Substitutions in a minibinder against an AbiEii/AbiGii family toxin

The target is a nucleotidyl transferase AbiEii/AbiGii toxin family protein from Pseudomonadota.

Target sequence: MADNPEPSRAATKADMLQLIDALEKRGVDYILIGGHALQLHGYMRATEDIDFLLPLDEVNGRKVIDALSVLPDKASLEMDPKWFTDGENIRVNDEIIVDLLFVAANGETYESLTPYILNTEIDGHSIRTLNLEGLLKTKVSTREKDIADHRVLSAAISHIQKEKTSDRVPRPRGIHKDDLER

Starting minibinder sequence: MKIEEQVEEYLEEIVKNFEKKENKFKTSFKIEKKDGETLTIDIAKDGDEEGLVLLTVSNPKGGLSRFFQFYVNAKDKEEVKDLKELIKKLIEQ

The two are predicted to dock like this:
């Protein structure tokens, strides 16, 4: 029987908030994207890793390395700060998986998504993420493989616009009960 | 010609040995580099024209991987050329 190192466990909301607090404390330029960002908007997606979009900047990268050292395996301390100027995405396999992206699969970058940044608060924690239009741009593809995700995001944007023009608002909380039971 | 077939043909040209694995969702190629790192090329099984490609450079004992992900159109000669050039560069690092 081959023994692999213990696999990372699924990241939780608490893991996300801990990491974001560490990033915010150090003044890191980051954008939370991916499945956890969708969950903040009230949409159910199974997700196991935490995704951050970063600018190409070595000084910012040194802060990221330090912030991620709050994780138990200290995997981030083995990073070369110069990787944060190369544009190679980095996967950190610690107790949880953290993906550091500099370019989304469709070509969007930190700079191209700046107009869509949403600064919000969950349980007293400040979070930098994207509004739904911005998240759509990280997931949008003209390729058929991603059509399902595009339709979900497009429908969510339509719902949000409808709710903003109406006085009746059933507010989504940051996490639905169903997400906690999965 | 599908992306995974073009990649396999290229790998046969530029490396001595590589592993190929397939499952329902993807074709994977694995190349062991001389410095002890591994290049893994994952190509999603998603139609004939475009596919998501994931290139991962990992140390088997390390907690860090570097990866590139992008779509490649199998019929776009420049995109396929760029993919091959990146694969060669990652192997030769």
């Amino acid at each position: 029987m081959a023994d692999n190192p213990e696999p990372s466990r699924a990241a939780t909301k608490a893991d996300m908030l801990q990491l974001i607090d560490a990033l915010e404390k150090r003044g890191v330029d980051y954008i939370l994207i991916g499945g956890h960002a969708l969950q903040l908007h009230g949409y159910m997606r199974a997700t196991e890793d935490i995704d951050f979009l970063l600018p190409l900047d070595e000084v910012n990268g040194r802060k990221v390395i330090d912030a991620l050292s709050v994780l138990p395996d200290k995997a981030s301390l083995e990073m070369d700060p110069k990787w944060f100027t190369d544009g190679e995405n980095i996967r950190v396999n610690d107790e949880i998986i953290v993906d550091l992206l500099f370019v989304a699969a469709n070509g969007e970058t930190y700079e191209s998504l700046t107009p869509y940044i949403l600064n919000t608060e969950i349980d007293g924690h400040s979070i930098r993420t994207l509004n739904l239009e911005g998240l759509l741009k990280t997931k949008v593809s003209t390729r058929e493989k991603d059509i399902a995700d595009h339709r979900v995001l497009s429908a969510a944007i339509s719902h949000i616009q409808k709710e903003k023009t109406s006085d009746r608002v059933p507010r989504p909380r940051g996490i639905h009960k169903d997400d906690l039971e999965r | 010609m599908k992306i995974e077939e073009q990649v396999e043909e290229y790998l046969e040209e530029i490396v001595k040995n590589f592993e190929k694995k397939e499952n329902k969702f993807k074709t994977s190629f694995k190349i062991e580099k001389k410095d002890g790192e591994t290049l893994t090329i994952d190509i999603a099984k998603d139609g004939d024209e475009e596919g998501l490609v994931l290139l991962t450079v990992s140390n088997p004992k390390g907690g860090l991987s570097r990866f590139f992900q992008f779509y490649v159109n199998a019929k776009d000669k420049e995109e396929v050329k760029d993919l091959k050039e990146l694969i060669k560069k990652l192997i030769e690092q």

All structures and binding changes here are computer predictions, and none has been measured at the bench.

The first mutant of the binder is F67Q+E79A. Phe67, on strand 5, makes a backbone hydrogen bond with target Asn89 and lies against target Asn89, Ile90, Arg91 and Asp99. Glu79, on helix 2, has no lasting target contact. The pair is predicted to bind worse than the starting design, and no reliable complex emerges. Replacing a broad ring with a polar amide is the likelier cause, though the two substitutions are not separated.

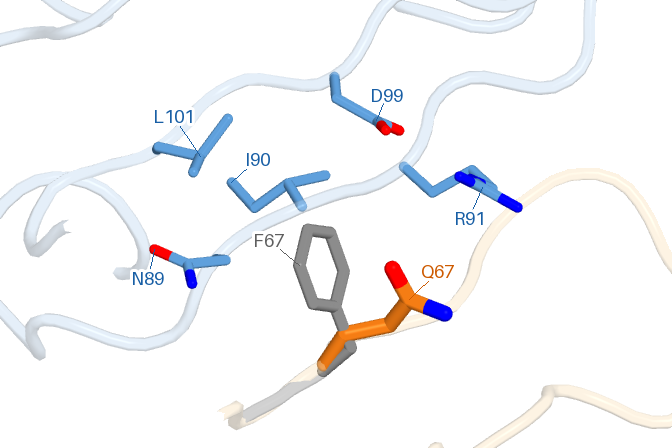
F67Q beside target Asn89, Ile90, Arg91 and Asp99, with the old side chain in gray, the new one in orange and target residues in blue. Only one of the repeated predictions is pictured each time, with dashes for its possible hydrogen bonds; the text goes by what most predictions agree on, which may be fewer bonds.

F67M changes that same ring alone, keeping the position hydrophobic. It is expected to reduce affinity. Again the binder cannot be placed with confidence, which suggests that a flexible nonpolar chain cannot stand in for a flat ring here.

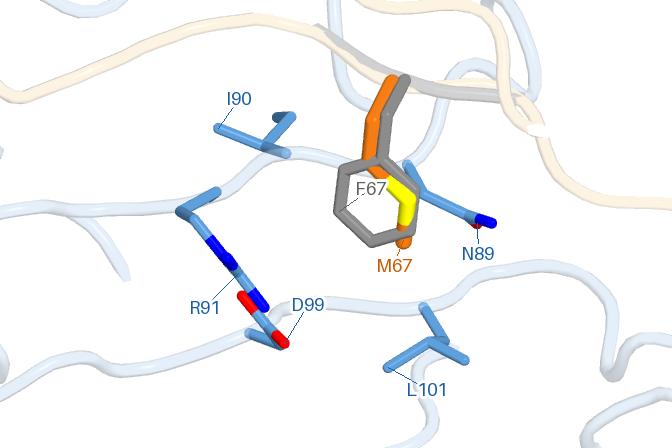
F67M with target Asn89, Ile90, Arg91 and Asp99.

L64D alters another strand 5 residue, a leucine nestled among target Ala75, Glu78, Met79, Trp83 and Val92. This mutant scores below the starting design and has no dependable bound position. A carboxylate is probably costly to bury in a mostly nonpolar pocket, especially beside a glutamate.

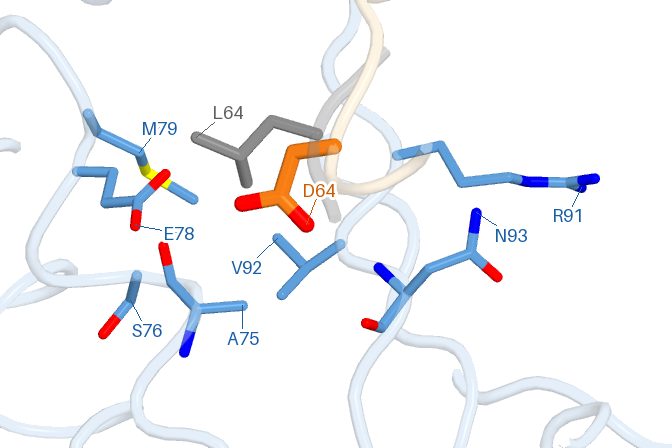
L64D among target Ala75, Glu78, Met79 and Val92.

L52V shortens a strand 4 residue that only grazes target Ala105. It is predicted to impair binding, and the docking becomes uncertain. So marginal a contact does not explain the loss.

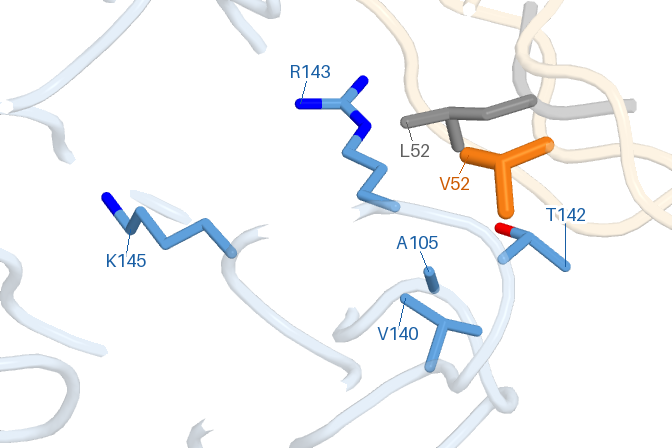
L52V near target Ala105, Val140 and Arg143.

L52W+L64Y puts aromatics in place of both leucines, the one by target Ala105 and the one in the target's Met79 and Trp83 pocket. The result is expected to be a weaker binder, with no trustworthy complex to inspect. Tyrosine may be too bulky or polar for the pocket, but the tryptophan could also contribute.

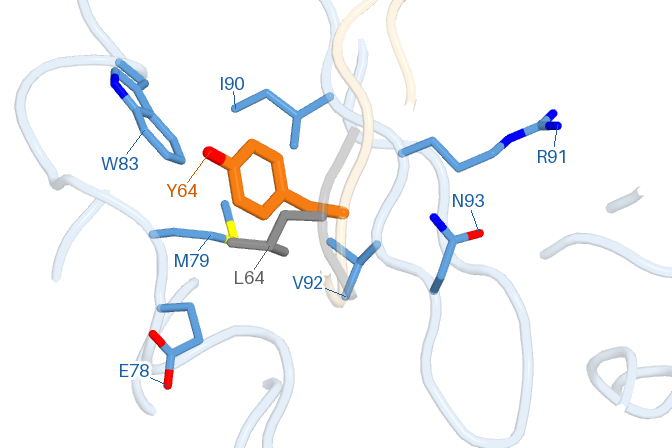
L64Y with target Glu78, Met79, Trp83 and Val92.

L54E replaces a strand 4 leucine that has no consistent target contact. It is predicted to bind far better than the starting design. Glu54 forms a salt bridge with target Arg91, and the binder shifts so that its Arg66 hydrogen bonds to the backbone of target Glu88 and Asn89 and rests against Ile90. The charge pair plausibly helps seat the neighboring strand 5 along the target's strand. L54E becomes the parent, the best design so far and the base for further mutants.

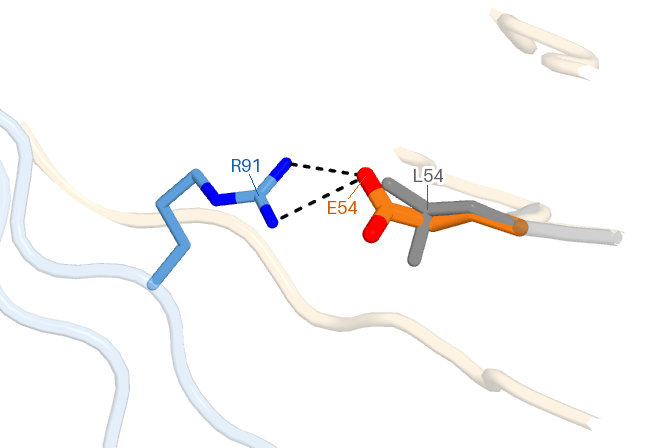
L54E and target Arg91.

Y71T removes a strand 6 ring that leans on target Ala105. Predicted binding is about level with the parent, which is kept. After a shift, Thr71 meets target Val140 and binder Leu52 meets target Arg143, so the new contacts may simply offset the old one.

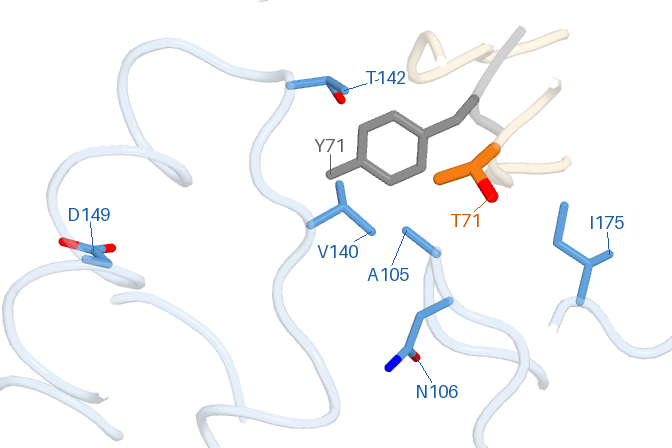
Y71T near target Ala105, Val140 and Thr142.

L64Q+R66M changes the pocket leucine together with Arg66, which in this parent touches target Trp83, Glu88 and Ile90, forms a salt bridge with Asp86 and makes the two hydrogen bonds to the target backbone. The mutant scores far below the parent, and no convincing complex is found. Methionine cannot reproduce arginine's polar bonds and glutamine brings polarity into the pocket, so either or both could be responsible.

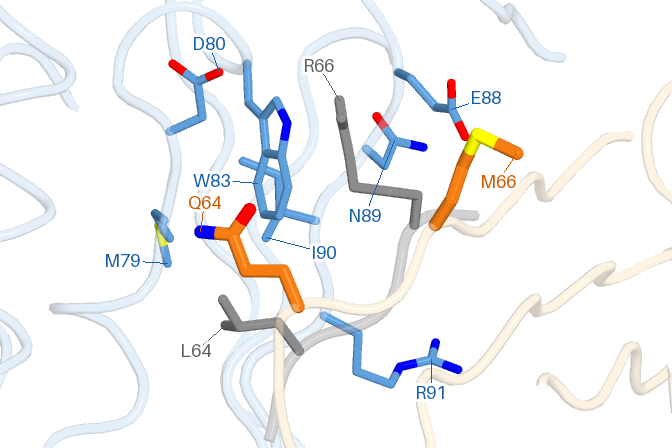
L64Q+R66M with target Met79, Trp83, Glu88 and Ile90.

E50D+Y71I shortens a strand 4 glutamate lying near the like charge of target Asp146 and replaces the tyrosine on target Ala105. Together they are expected to reduce affinity. The binder moves, leaving Asp50 without a regular partner and Ile71 against target Ala105 and Ser141. These contacts offer no clear reason for the drop.

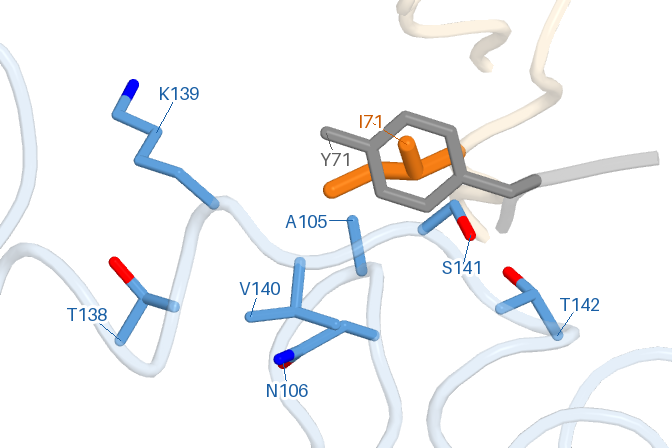
Y71I beside target Ala105, Val140 and Ser141.

L52R+G63N replaces the leucine that skims target Ala105 and a loop glycine whose backbone hydrogen bonds with that of target Asn93. This pair is predicted to improve binding. Asn63 keeps the backbone bond, touches target Ala75 and hydrogen bonds to target Glu78, which also gains a salt bridge from binder Lys61 as the binder resettles. Arg52 finds no stable contact, so the loop looks like the source of the gain, although neither substitution is tested alone. Both join L54E in the parent.

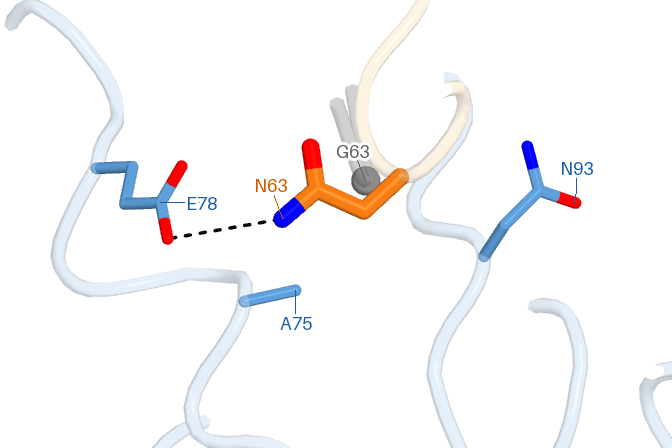
G63N with target Ala75, Glu78 and Asn93.

N63L exchanges that asparagine, with its contacts to target Ala75, Glu78 and Asn93, for a nonpolar residue of similar size. The mutant is predicted to bind worse. Leu63 retains the Ala75 contact and backbone bond but cannot hydrogen bond to Glu78. Meanwhile binder Phe67 reaches target Leu101, and binder Arg66 loses a hydrogen bond that the parent makes to the backbone of target Trp83. The polar amide at position 63 therefore seems to matter.

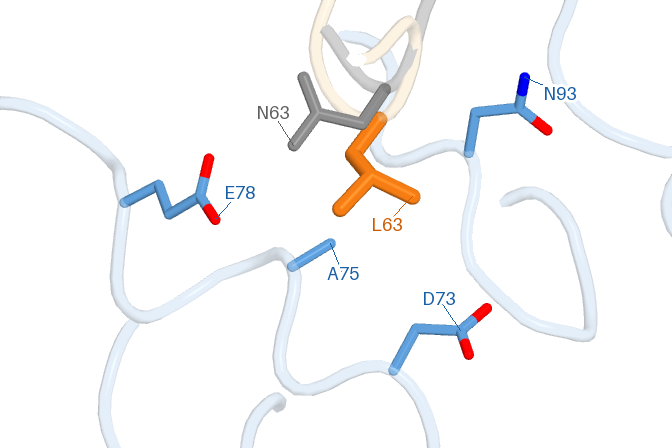
N63L next to target Ala75, Glu78 and Asn93.

L64F+L83A enlarges the pocket leucine and trims a helix 2 leucine that does not engage the target. It is expected to be a much weaker binder. Phe64 touches the same five target residues, but the binder shifts, its Asn63 leaving target Ala75 and its Arg66 gaining a salt bridge to target Glu88. The ring may wedge the loop away, or Ala83 may loosen the binder's own fold.

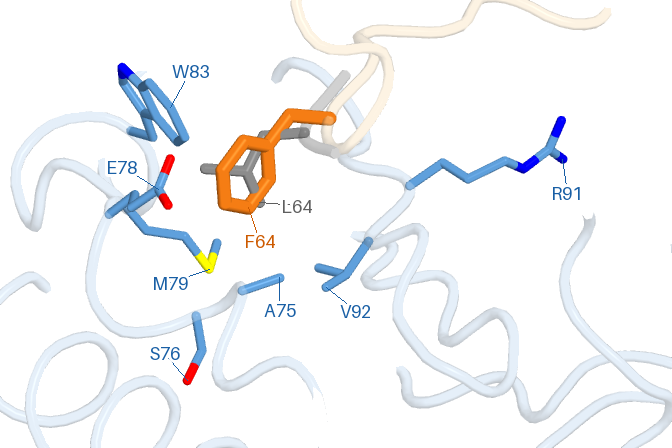
L64F among target Ala75, Met79, Trp83 and Val92.

In E50D+Q69P, the old glutamate now lies against target Thr142 and Arg143, and the loop glutamine brushes target Asn89, Leu101 and Ala105. The mutant scores below the parent. Asp50 loses its contacts and Pro69 only skims Asn89. Binder Arg66 gains a salt bridge to target Glu88 but gives up its hydrogen bonds to the target backbone. Proline may distort the end of strand 5, though E50D has now appeared in two losing pairs and could share the blame.

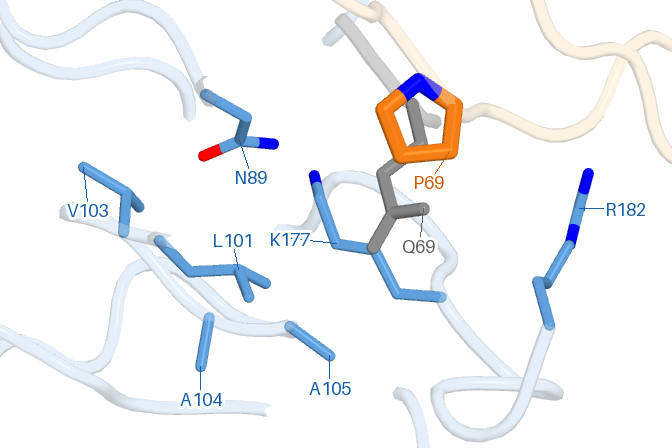
Q69P near target Asn89, Leu101 and Ala105.

F67L puts a branched aliphatic chain in place of the ring covering target Asn89, Ile90, Arg91 and Asp99. It is predicted to impair binding severely. Leu67 keeps the backbone bond and most neighbors but no longer reaches Asp99. The salt bridge from binder Glu54 to target Arg91 disappears, as do binder Arg66's bonds to the backbone of target Trp83 and Glu88. The ring probably supports the geometry that these other contacts need.

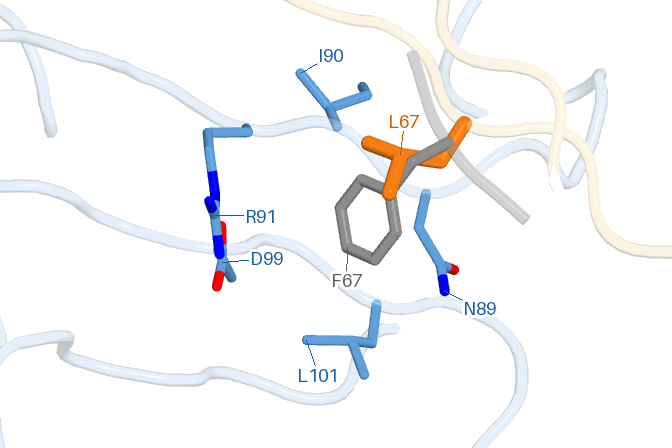
F67L with target Asn89, Ile90, Arg91 and Asp99.

E85Q neutralizes a helix 2 glutamate with no persistent target contact in this parent. Affinity is expected to stay about the same, and the substitution is not kept. Gln85 finds no partner either, so the charge here seems to matter little.

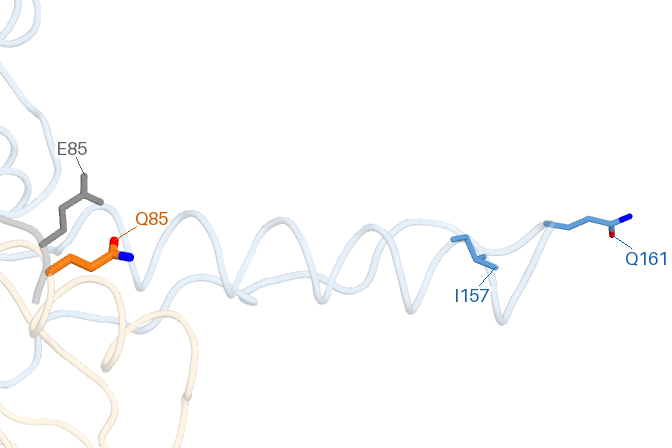
E85Q near target Ile157 and Gln161.

D46M replaces a loop aspartate that sits clear of the target. It scores about even with the parent and is left behind. Met46 also stays out of contact, which presumably explains the lack of effect.

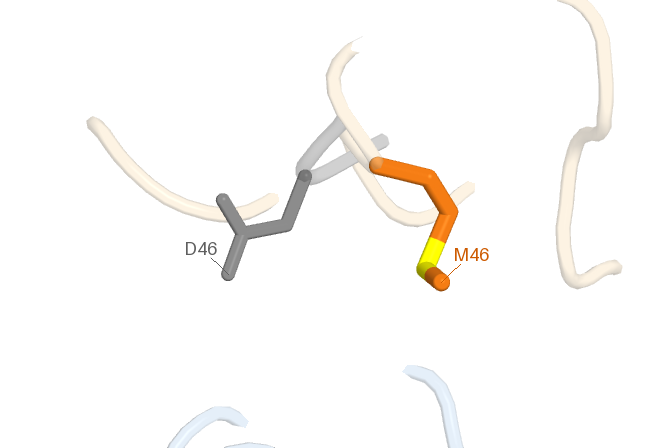
D46M, with no target residue near enough to draw.

Q93R changes the binder's C-terminal residue, a glutamine with no regular target partner. It is expected to enhance affinity. With some repositioning of the binder, Arg93 forms a salt bridge with target Glu88, probably because it has both the reach and the charge that glutamine lacks. Q93R is carried into the parent.

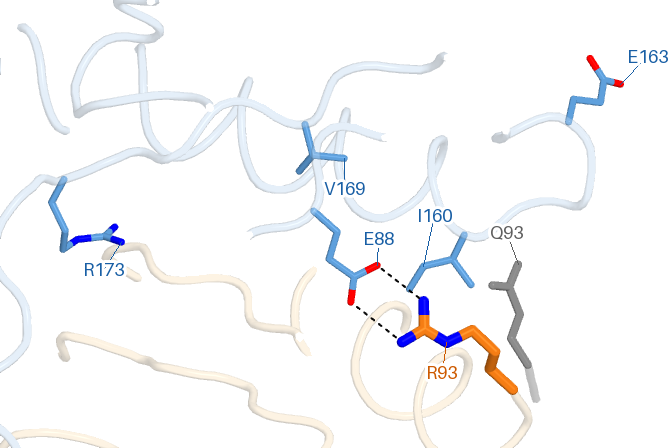
Q93R with target Glu88, Ile160 and Glu163.

A44R+F67T replaces a strand 3 alanine touching target Leu180, along with the ring over the target's Asn89 to Arg91 stretch. This mutant is predicted to bind far worse. Arg44 holds no contact and Thr67 keeps only the backbone bond. Binder Glu54, Asn63 and Arg66 lose their bonds to target Arg91, Glu78 and Trp83, respectively, although Arg66 gains a salt bridge to target Glu88. The resemblance to F67L points to the missing ring, without clearing A44R.

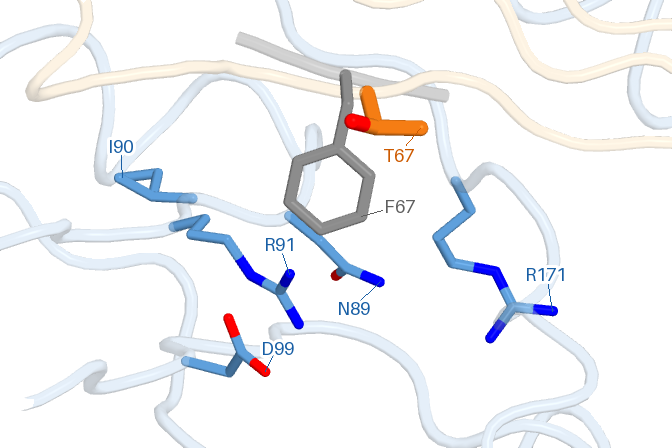
F67T beside target Asn89, Ile90, Arg91 and Asp99.

The best design overall is L52R+L54E+G63N+Q93R, which has a confidently modelled interface and is expected to be a much stronger binder than the start.

Final sequence: MKIEEQVEEYLEEIVKNFEKKENKFKTSFKIEKKDGETLTIDIAKDGDEEGRVELTVSNPKGNLSRFFQFYVNAKDKEEVKDLKELIKKLIER

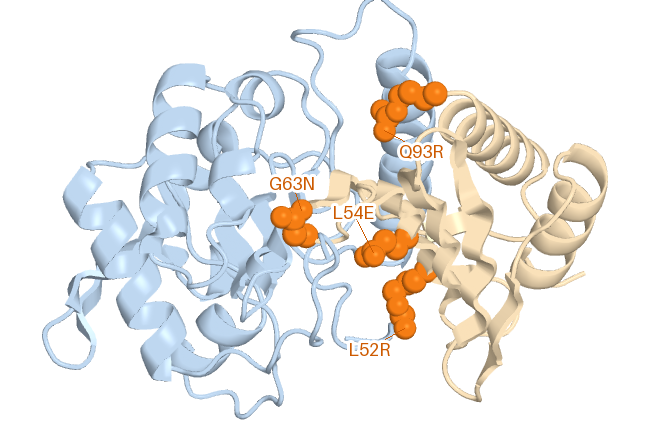
The whole final complex, with the target in pale blue, the binder in pale orange and the side chains that differ from the start as orange spheres.

Against this target, the predictions favor a binder whose residues 63, 65 and 67 pair backbone to backbone with target Asn93, Arg91 and Asn89. They prefer phenylalanine at 67, where even methionine and leucine fall short, and leucine at 64 for the pocket around target Met79, Trp83 and Val92. Aspartate at 64 is disfavored, as are mutants with glutamine or an aromatic there, though those all carry a second substitution. Arginine at 66 looks worth keeping for its bonds to the target backbone and Asp86, but it is never changed alone.

Around that core, the predictions reward polar partners for the target's charged side chains: glutamate at 54 for Arg91, asparagine at 63 and lysine at 61 for Glu78, and arginine at 93 for Glu88. In the final model, binder helix 2 also rests on target Leu153, Ala156, Ile157 and Ile160, a surface these mutants hardly probe. Y71T, E85Q and D46M make little predicted difference, and the separate value of Arg52 is unknown. The computed results argue against valine at 52 and leucine at 63 and, less firmly, against aspartate at 50 and proline at 69.